# Reading an antibody interface on a DUF504 domain

The target is a DUF504 domain-containing protein from Thermofilum sp.: MAVSGARRNPLRNLLIRLVWDSSLNPGDYVISFRSRGAPSGVEAVRGDALEKVYLRGFEARVGGRVRYIPFHRVVEVRNEATGEVLYSSRKALEEK

The starting binder is an antibody Fv: VH: EVQLQQPGPVLVKPGPSVKISCKASGFTYKYLAIHWVKQSHGKSLEWIGLVSFSRGFTYYNQQFKGKATLTVDTSSSTAYMDLNSLTSEDSAVYYCTRVPSSYDDTAVWGTGTTVTVSS VL: QIVLTQSPALMAASPGEKVTITCSVSSSVSSYDFHWYQQKSETSPKPWIYGASNLASGVPVRFSGSGSGTSYSLTISSMEAEDAATYYCQQIDDGQLTFGGGTKLEIK

Co-folded model of the target and the binder:
């Protein structure tokens, strides 16, 4: 049997962990996502700006407004304090 | 020393609501998240949901949406669970808990609040 | 939805016996997010083993935990009367606090 268990979305689990894991500082985590309106084509938000995490995306406060960002637009999640990259997506980068 | 303090047993009638407190002490409260768990007699532990002290951010087990409401009061370092529309099936011990951190910390459990719903 | 299946549901052991309790997880989880609790009647669950293999403070060294992914176990090298309790496995890898059904361990 090729696939067992439900599809797991490691990005969703990572973002929810910023909510429940008291050993983490959410403000240290930078979530970069593809944005056609941004000059570089990429925008970023910090983990402490998360408002709500859904099945296929999340809401965060970006530039003073709450925005919905689908997971497929996320290119990277990085811990800025340590430099560790916890999530990276080649597909999101290639679609710029 | 970290602690989660819950009230003692409560006896209530069917129909109204009950609000159970969970007072946290000894934590760094900015990032604290509190889970609520139900244990019915003869049943395993059931997750109700979590609430974060950061802006009252909540997630619920779908089974408990509409039954339970989770809130925090950051000024008193207290999490609350409100159970509405009480029936005998709500009779259980209710725990608040902070789960282990990712590294070298263990869980903290409240002492539990026994809710008995009887006429 | 992640399901944890404990085996056995009920067992008894004589003093000095080796005890092994298993927990099967329906999809792979990080061992850092996998924990065991001991519960005696009329008390709250006590942290027992965290991160699959680390003993909580005050837990006797006759206890050990092992496993990864979808298969975890709790072992008592030599059963003692005070070890009679219910043991629960638990995961939070997906942010949902999911418990096994429990293993009630009795002394013979």
């Amino acid at each position: 049997m090729a696939v067992s268990g439900a599809r797991r979305n490691p990005l969703r689990n990572l973002l929810i962990r910023l909510v429940w894991d008291s050993s983490l500082n959410p403000g240290d985590y930078v979530i970069s996502f593809r944005s056609r309106g941004a000059p570089s084509g990429v925008e970023a938000v910090r983990g402490d700006a998360l408002e709500k995490v859904y099945l296929r995306g999340f809401e965060a406060r970006v530039g003073g407004r709450v925005r919905y960002i689908p997971f497929h637009r996320v290119v990277e999640v990085r811990n800025e304090a340590t430099g560790e990259v916890l999530y990276s997506s080649r597909k999101a980068l290639e679609e710029k | 020393e970290v602690q989660l303090q819950q009230p003692g047993p409560v006896l209530v009638k069917p129909g109204p609501s009950v609000k159970i407190s969970c007072k946290a002490s000894g934590f760094t409260y900015k990032y604290l998240a509190i889970h609520w768990v139900k244990q019915s007699h003869g049943k395993s532990l059931e997750w109700i949901g979590l609430v974060s002290f950061s802006r009252g951010f909540t997630y619920y087990n779908q089974q408990f949406k509409g039954k339970a409401t989770l809130t925090v009061d950051t000024s008193s370092s207290t999490a609350y669970m409100d159970l509405n529309s009480l029936t005998s099936e709500d009779s259980a011990v209710y725990y608040c808990t902070r789960v282990p951190s990712s590294y070298d910390d263990t869980a903290v459990w409240g002492t539990g609040t026994t809710v008995t719903v009887s006429s | 939805q992640i399901v944890l299946t404990q085996s056995p549901a009920l067992m008894a052991a004589s003093p000095g016996e080796k005890v092994t309790i298993t927990c099967s997880v329906s999809s792979s989880v990080s061992s850092y997010d996998f924990h065991w609790y001991q519960q005696k009647s009329e008390t709250s669950p006590k942290p027992w083993i965290y991160g699959a293999s680390n003993l909580a403070s005050g837990v006797p060294v006759r206890f050990s935990g092992s496993g990864s992914g979808t298969s975890y176990s709790l072992t008592i090298s030599s059963m003692e009367a005070e070890d009679a309790a219910t043991y629960y496995c638990q995961q939070i890898d997906d942010g949902q606090l999911t418990f096994g059904g429990g293993t009630k361990l009795e002394i013979k």

Binder residues carry H: for the heavy chain or L: for the light chain, and target residues have no prefix. Numbering runs sequentially along each chain.

The site includes a helix bearing I16, R17, V19 and W20, the loop from D21 to N25, and a strand containing E51 and K52. Initially, H:A33, H:V99 and L:I92 surround W20, while L:D33 pairs with R17. H:Y31 and H:S102 hold the loop, and H:R55 and H:F57 meet the strand.

All structures and binding outcomes here are computer predictions, not measurements. Each mutant is made from and compared with the baseline, the best design so far.

## H:Y31I and H:S101N

Predicted binding after H:Y31I and H:S101N: greatly reduced. In CDR-H1, H:Y31 hydrogen-bonds to N25 and rests against N25 and P26, whereas H:S101 in CDR-H3 only grazes D21 and S23. Isoleucine cannot make that hydrogen bond, but the mutant has no reliable placement, and either replacement could be responsible.

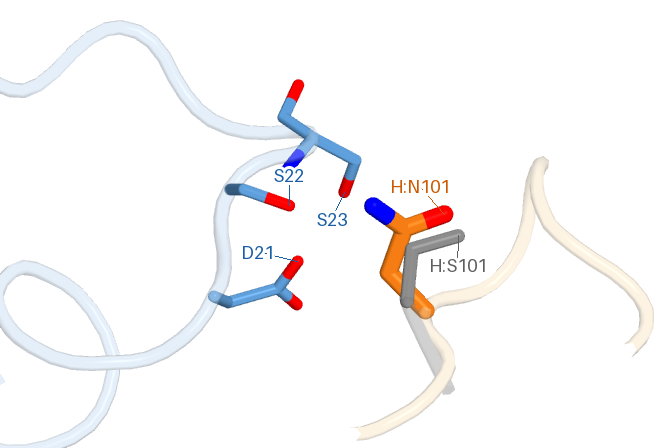
H:S101N near D21, S22 and S23, overlaid on the earlier pose, with the old side chain gray, the new one orange and target residues blue. Here and below, any dashes link polar atoms that lie close in one sampled model; the text goes by what most predictions agree on, which may be fewer bonds.

## H:S52I and L:I92F

The mutant with H:S52I and L:I92F is set against the baseline, and its predicted binding is far inferior. H:S52 sits at the edge of V19, and L:I92 in CDR-L3 lies against W20. Both replacements add bulk beside the helix, so crowding is plausible, though the model cannot settle on a complex that would show it.

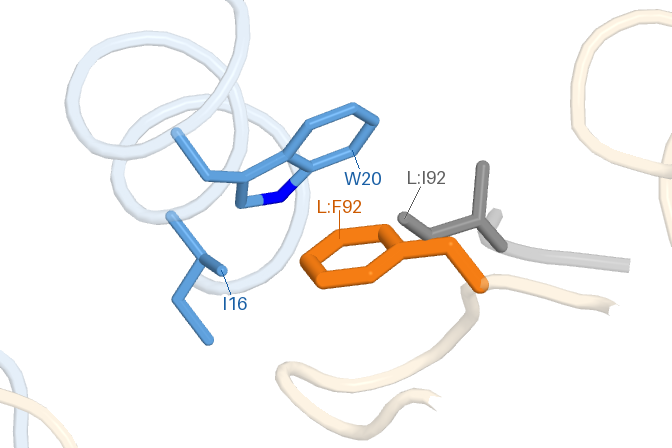
L:I92F beside I16 and W20.

## L:D33V

The binder is altered by L:D33V, and its modelled grip loosens. This CDR-L1 aspartate forms a salt bridge with R17, and valine offers no countercharge. The mutant's position is uncertain, but with only one replacement involved, we can reasonably infer that the charge pair matters.

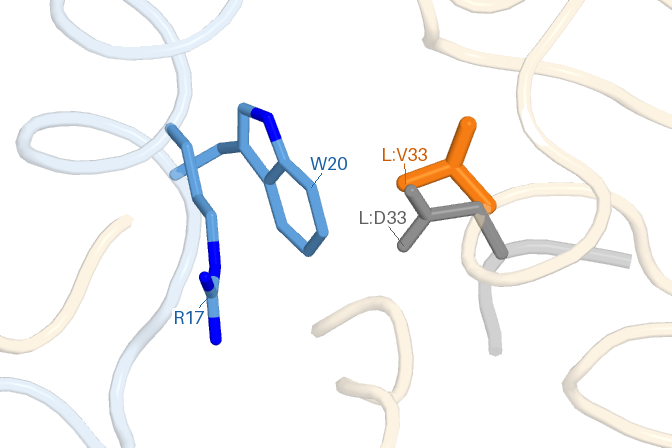
L:D33V beside R17 and W20.

## H:Y31D and H:R55I

Given H:Y31D and H:R55I, the model expects sharply diminished binding. The first removes the ring lying against N25 and P26. The second, in CDR-H2, removes a salt bridge to E51 and a hydrogen bond to the D48 backbone. No trustworthy arrangement emerges, and the two effects cannot be separated.

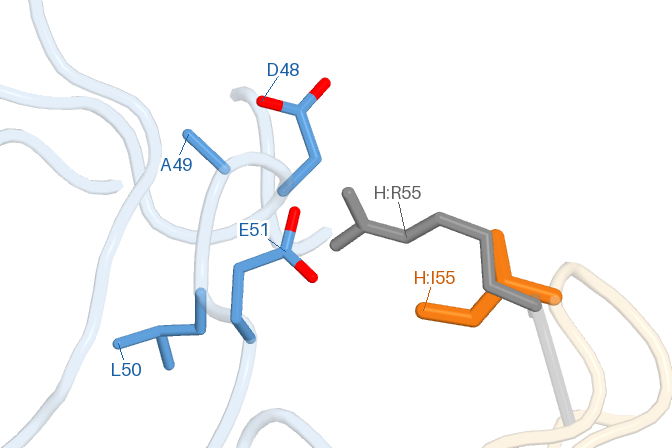
H:R55I near D48, L50 and E51, overlaid on the earlier pose.

## H:S102K

When H:S102K is applied, predicted binding strengthens. The serine bonds to D21 through both its side chain and its backbone. Lysine keeps the backbone bond and makes another to S23, while neighboring H:S101 also gains a hydrogen bond to S23. The benefit may therefore come from a better seating of CDR-H3 along the target loop. This mutant becomes the baseline.

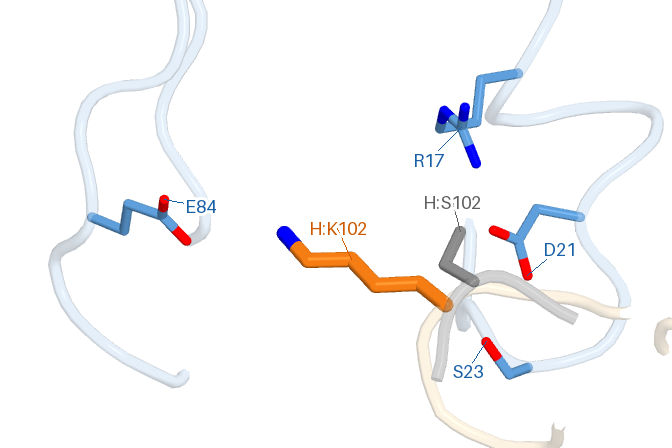
H:S102K with R17, D21, S23 and E84.

## L:D33Q and L:D94R

Predicted binding after L:D33Q and L:D94R: much weaker. Glutamine is polar but cannot preserve the salt bridge to R17. L:D94 only brushes N13 and I16, yet arginine there brings positive charge toward an arginine-rich helix. Both changes look electrostatically unfavorable, although there is no dependable model of the complex to confirm this. The baseline stays.

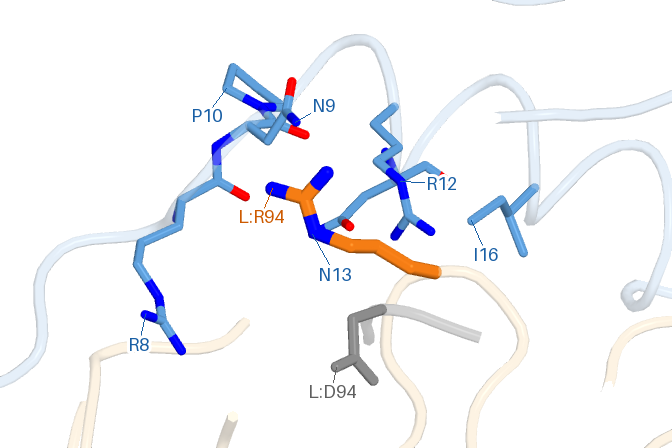
L:D94R near R8, R12, N13 and I16, overlaid on the earlier pose.

## H:Y31K and H:P100M

Set against the baseline, the mutant with H:Y31K and H:P100M is about equal in predicted binding. Lysine gives up the tyrosine's contacts with N25 and P26 and only skims S22 and L24. Methionine, like the proline, hardly reaches W20. Some hydrogen bonds to the loop disappear, while H:Y59 gains contact with R12.

The tyrosine is evidently dispensable in this combination, so its loss alone is a poor explanation for the earlier declines. Neither replacement is kept.

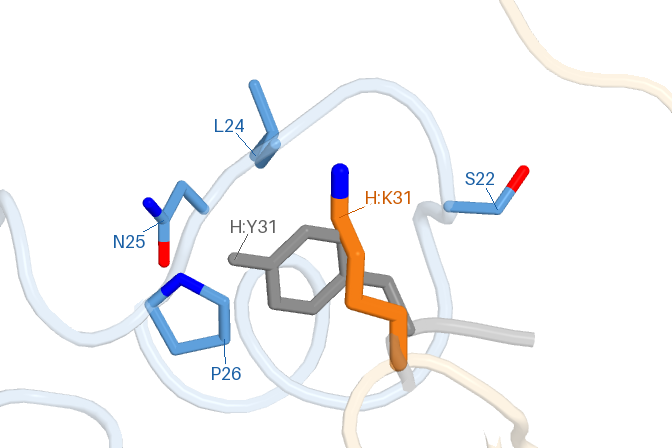
H:Y31K with S22, L24, N25 and P26.

## H:S52A, H:F57M, L:S28Y and L:D94E

The binder receives H:S52A, H:F57M, L:S28Y and L:D94E, and its modelled grip tightens. The clearest new interactions belong to L:E94. Longer than aspartate, it forms a salt bridge with R12, lies against R12 and N13, and bonds to N13 through its backbone. L:Y28 trades the serine's contacts with G5 and A6 for a backbone hydrogen bond to R8.

In CDR-H2, H:A52 remains marginal, and H:M57 keeps the phenylalanine's contacts with V19 and E51 but not K52. H:Y59 shifts from R12 and I16 to K52 and the V53 backbone, and the H:T58 backbone bonds to K52. No single replacement can take the credit, and all four are carried forward.

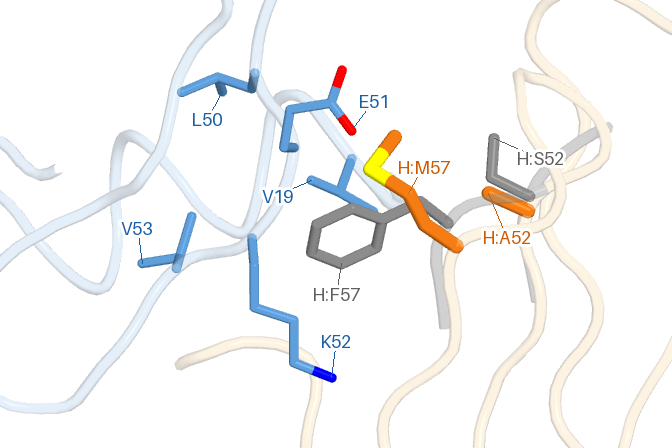
H:F57M and H:S52A with V19, L50, E51, K52 and V53.

## H:S54Y and H:R55F

With H:S54Y and H:R55F, the model expects improved binding. H:S54 has no lasting contact, whereas tyrosine lies against D48 and bonds to its backbone. H:R55 pairs with E51 but also sits near the like-charged R61. Phenylalanine instead nestles among V19, P26, G47, D48 and L50, and H:M57 gains contact with L50 and K52.

Covering this largely nonpolar patch, and relieving the repulsion, probably outweighs the lost salt bridge. The pair joins the baseline.

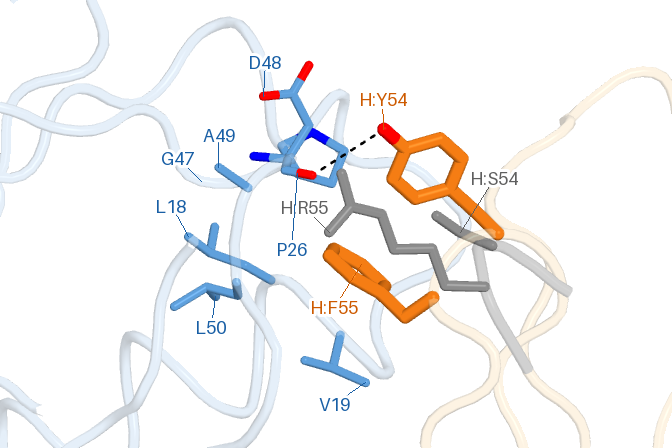
H:R55F and H:S54Y with V19, P26, G47, D48 and L50.

## H:Y31M, H:T58F, H:Y59W and H:R98V

When H:Y31M, H:T58F, H:Y59W and H:R98V are applied, predicted binding falls steeply. The original residues at H:31, H:59 and H:98 touch N25 and P26, the V53 backbone, and S22, respectively, while H:T58 has no steady partner in this comparison. All three heavy-chain CDRs change at once, and the model cannot dock the mutant convincingly, so the cause stays open.

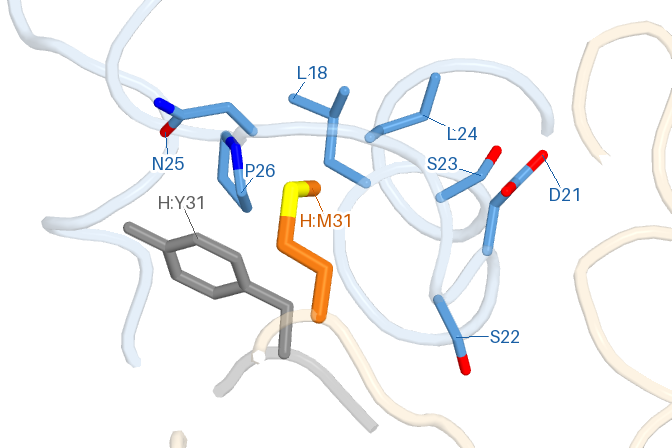
H:Y31M near S22, N25 and P26, overlaid on the earlier pose.

## L:S30A

Predicted binding after L:S30A: essentially unchanged. Neither serine nor alanine at this CDR-L1 position holds on to the target. Elsewhere, H:K102 loses contacts with S23 and L24 and a salt bridge to E84, suggesting that these contribute little. The replacement is not kept.

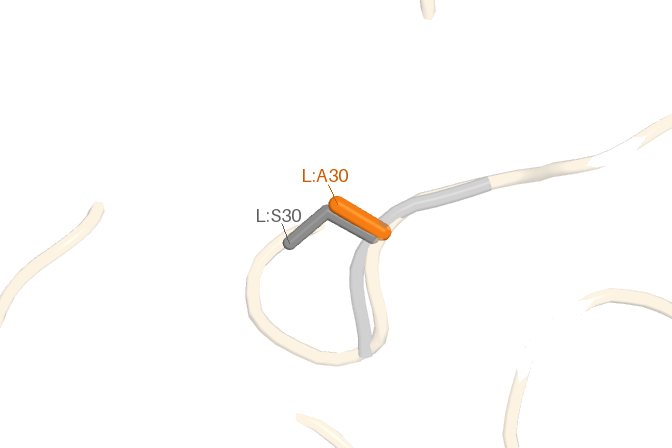
L:S30A, with no target residue close enough to draw.

## H:A33F, H:L50V, H:Y54N and H:F55M

The mutant with H:A33F, H:L50V, H:Y54N and H:F55M is far inferior to the baseline in predicted binding. A large ring replaces the small alanine against W20, and H:L50, at the fringe of W20, is shortened. The rings covering D48 and the V19 patch both go. Crowding and lost packing are both plausible, but the mutant's placement is too uncertain to decide.

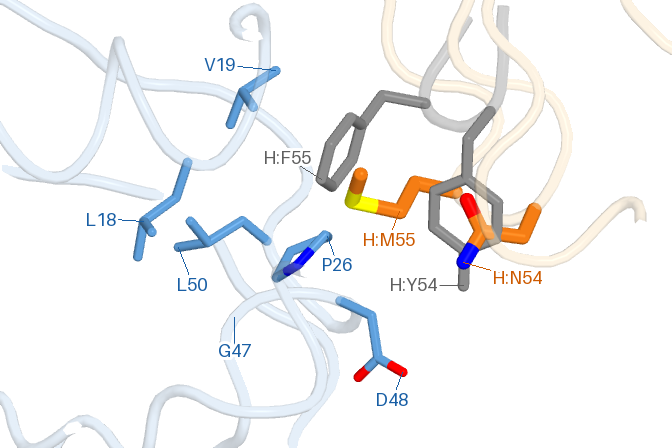
H:F55M and H:Y54N with V19, P26, D48 and L50.

## L:Q96I

The binder is altered by L:Q96I, and its modelled grip stays about the same. Neither side chain at this CDR-L3 position engages the target consistently, so the added hydrophobicity seems to have nothing to act on. The baseline keeps its glutamine.

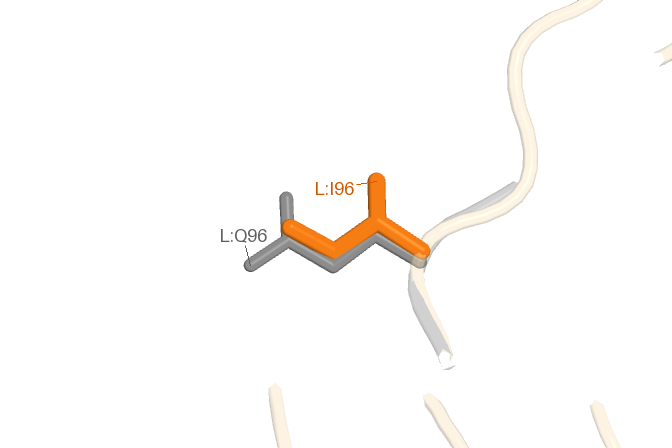
L:Q96I, with no target residue near enough to show.

## H:S101R and L:S27W

Given H:S101R and L:S27W, the model expects stronger binding. Where H:S101 only grazes the loop, arginine stretches along D21, S22 and S23 and hydrogen-bonds to S22. In CDR-L1, tryptophan exchanges the serine's hydrogen bond to R8 for broad contact with V3, S4 and R8.

The added surface may outweigh the contacts lost elsewhere, including the H:Y31 bond to N25. Both replacements enter the baseline, with their separate contributions unknown.

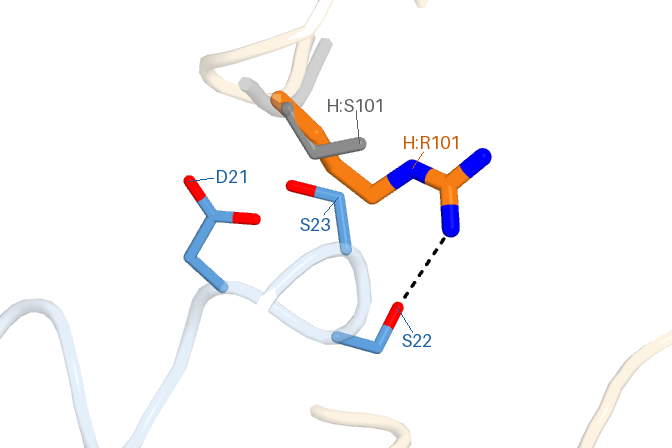
H:S101R along D21, S22 and S23.

## H:L32F and L:D33G

When H:L32F and L:D33G are applied, predicted binding weakens greatly. Phenylalanine at H:32 skims S22 much as leucine does. Glycine at L:33 loses the R17 salt bridge, and H:T58 and H:Y59 let go of K52. Every mutant lacking L:D33 fares worse, which points to the missing charge, although H:L32F may contribute.

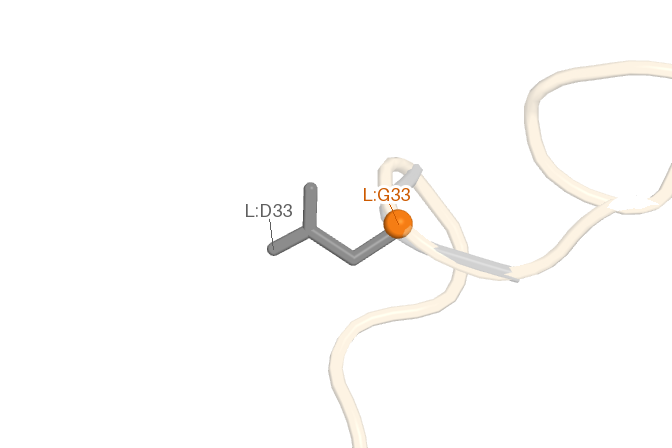
L:D33G, with the old binder laid onto the new pose and no target residue close enough to draw.

## H:Y54H and H:R101F

Predicted binding after H:Y54H and H:R101F: substantially reduced. Histidine preserves the tyrosine's contacts with D48. Phenylalanine still touches D21 and S23 but loses S22, while H:K102 loses its bond to D21 and H:Y103 leaves S23. Despite new CDR-H1 backbone bonds to S22, this suggests that a nonpolar ring at H:101 suits the polar loop poorly. An effect of the histidine cannot be excluded.

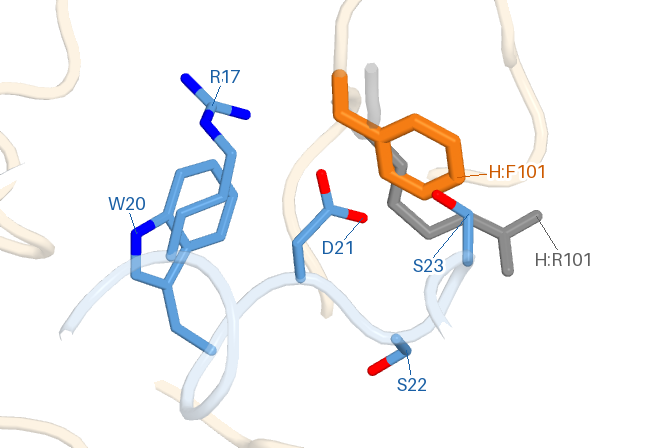
H:R101F with D21, S22 and S23.

## H:V99K

Compared with the baseline, the H:V99K mutant has far inferior predicted binding. Valine sits snugly against W20, whereas lysine scarcely reaches it. Contacts with K52 also disappear, and new CDR-H1 hydrogen bonds to S22 and N25 do not compensate. This lone replacement suggests that a compact, nonpolar side chain suits the W20 ring much better than a long, charged one.

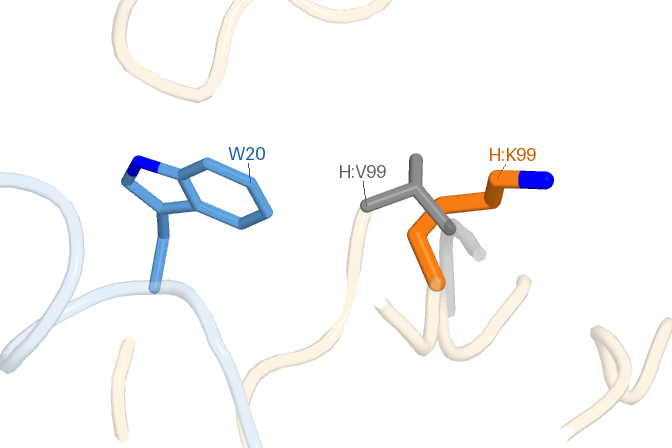
H:V99K beside W20.

## What this target wants from a binder

The best design carries H:S52A, H:S54Y, H:R55F, H:F57M, H:S101R, H:S102K, L:S27W, L:S28Y and L:D94E. Its interface is modelled with confidence, and its predicted binding is far better than that of the starting Fv.

Its sequence is: VH: EVQLQQPGPVLVKPGPSVKISCKASGFTYKYLAIHWVKQSHGKSLEWIGLVAFYFGMTYYNQQFKGKATLTVDTSSSTAYMDLNSLTSEDSAVYYCTRVPRKYDDTAVWGTGTTVTVSS VL: QIVLTQSPALMAASPGEKVTITCSVSWYVSSYDFHWYQQKSETSPKPWIYGASNLASGVPVRFSGSGSGTSYSLTISSMEAEDAATYYCQQIDEGQLTFGGGTKLEIK

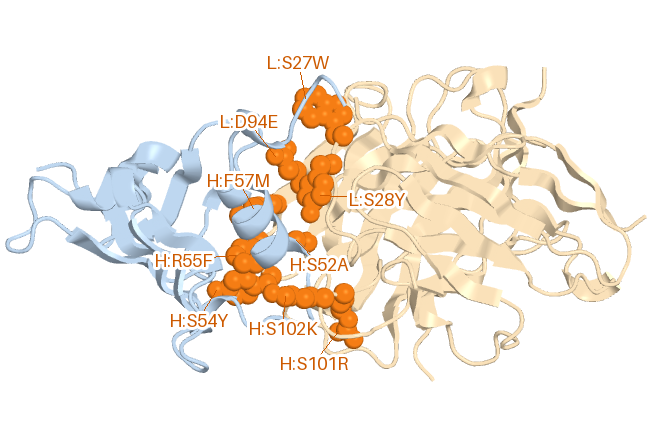
The final complex, with the target pale blue, the binder pale orange and side chains that differ from the start as orange spheres.

The predictions favor compact, nonpolar side chains around W20, as at H:A33, H:V99 and L:I92. They also favor acids facing the target's arginines: L:D33 with R17, L:E94 with R12 and L:D93 with R8. Mutants with a single replacement support H:V99 and L:D33 most directly.

In CDR-H2, the favored arrangement places aromatic H:F55 on the V19, P26 and L50 patch, H:Y54 against D48, and H:M57 and H:Y59 along the strand. Long, basic side chains at H:101 and H:102 suit the D21 to S23 loop, and L:W27 covers the target's N-terminal segment. Except for H:K102, the replacements behind this arrangement arrive in groups, so their individual value is less certain.

The predictions argue against removing the acid at L:33 or putting lysine at H:99. More tentatively, they disfavor extra bulk around W20, positive charge at L:94 and phenylalanine at H:101. The replacements tried at L:30 and L:96, which make no steady contact, offer no predicted gain.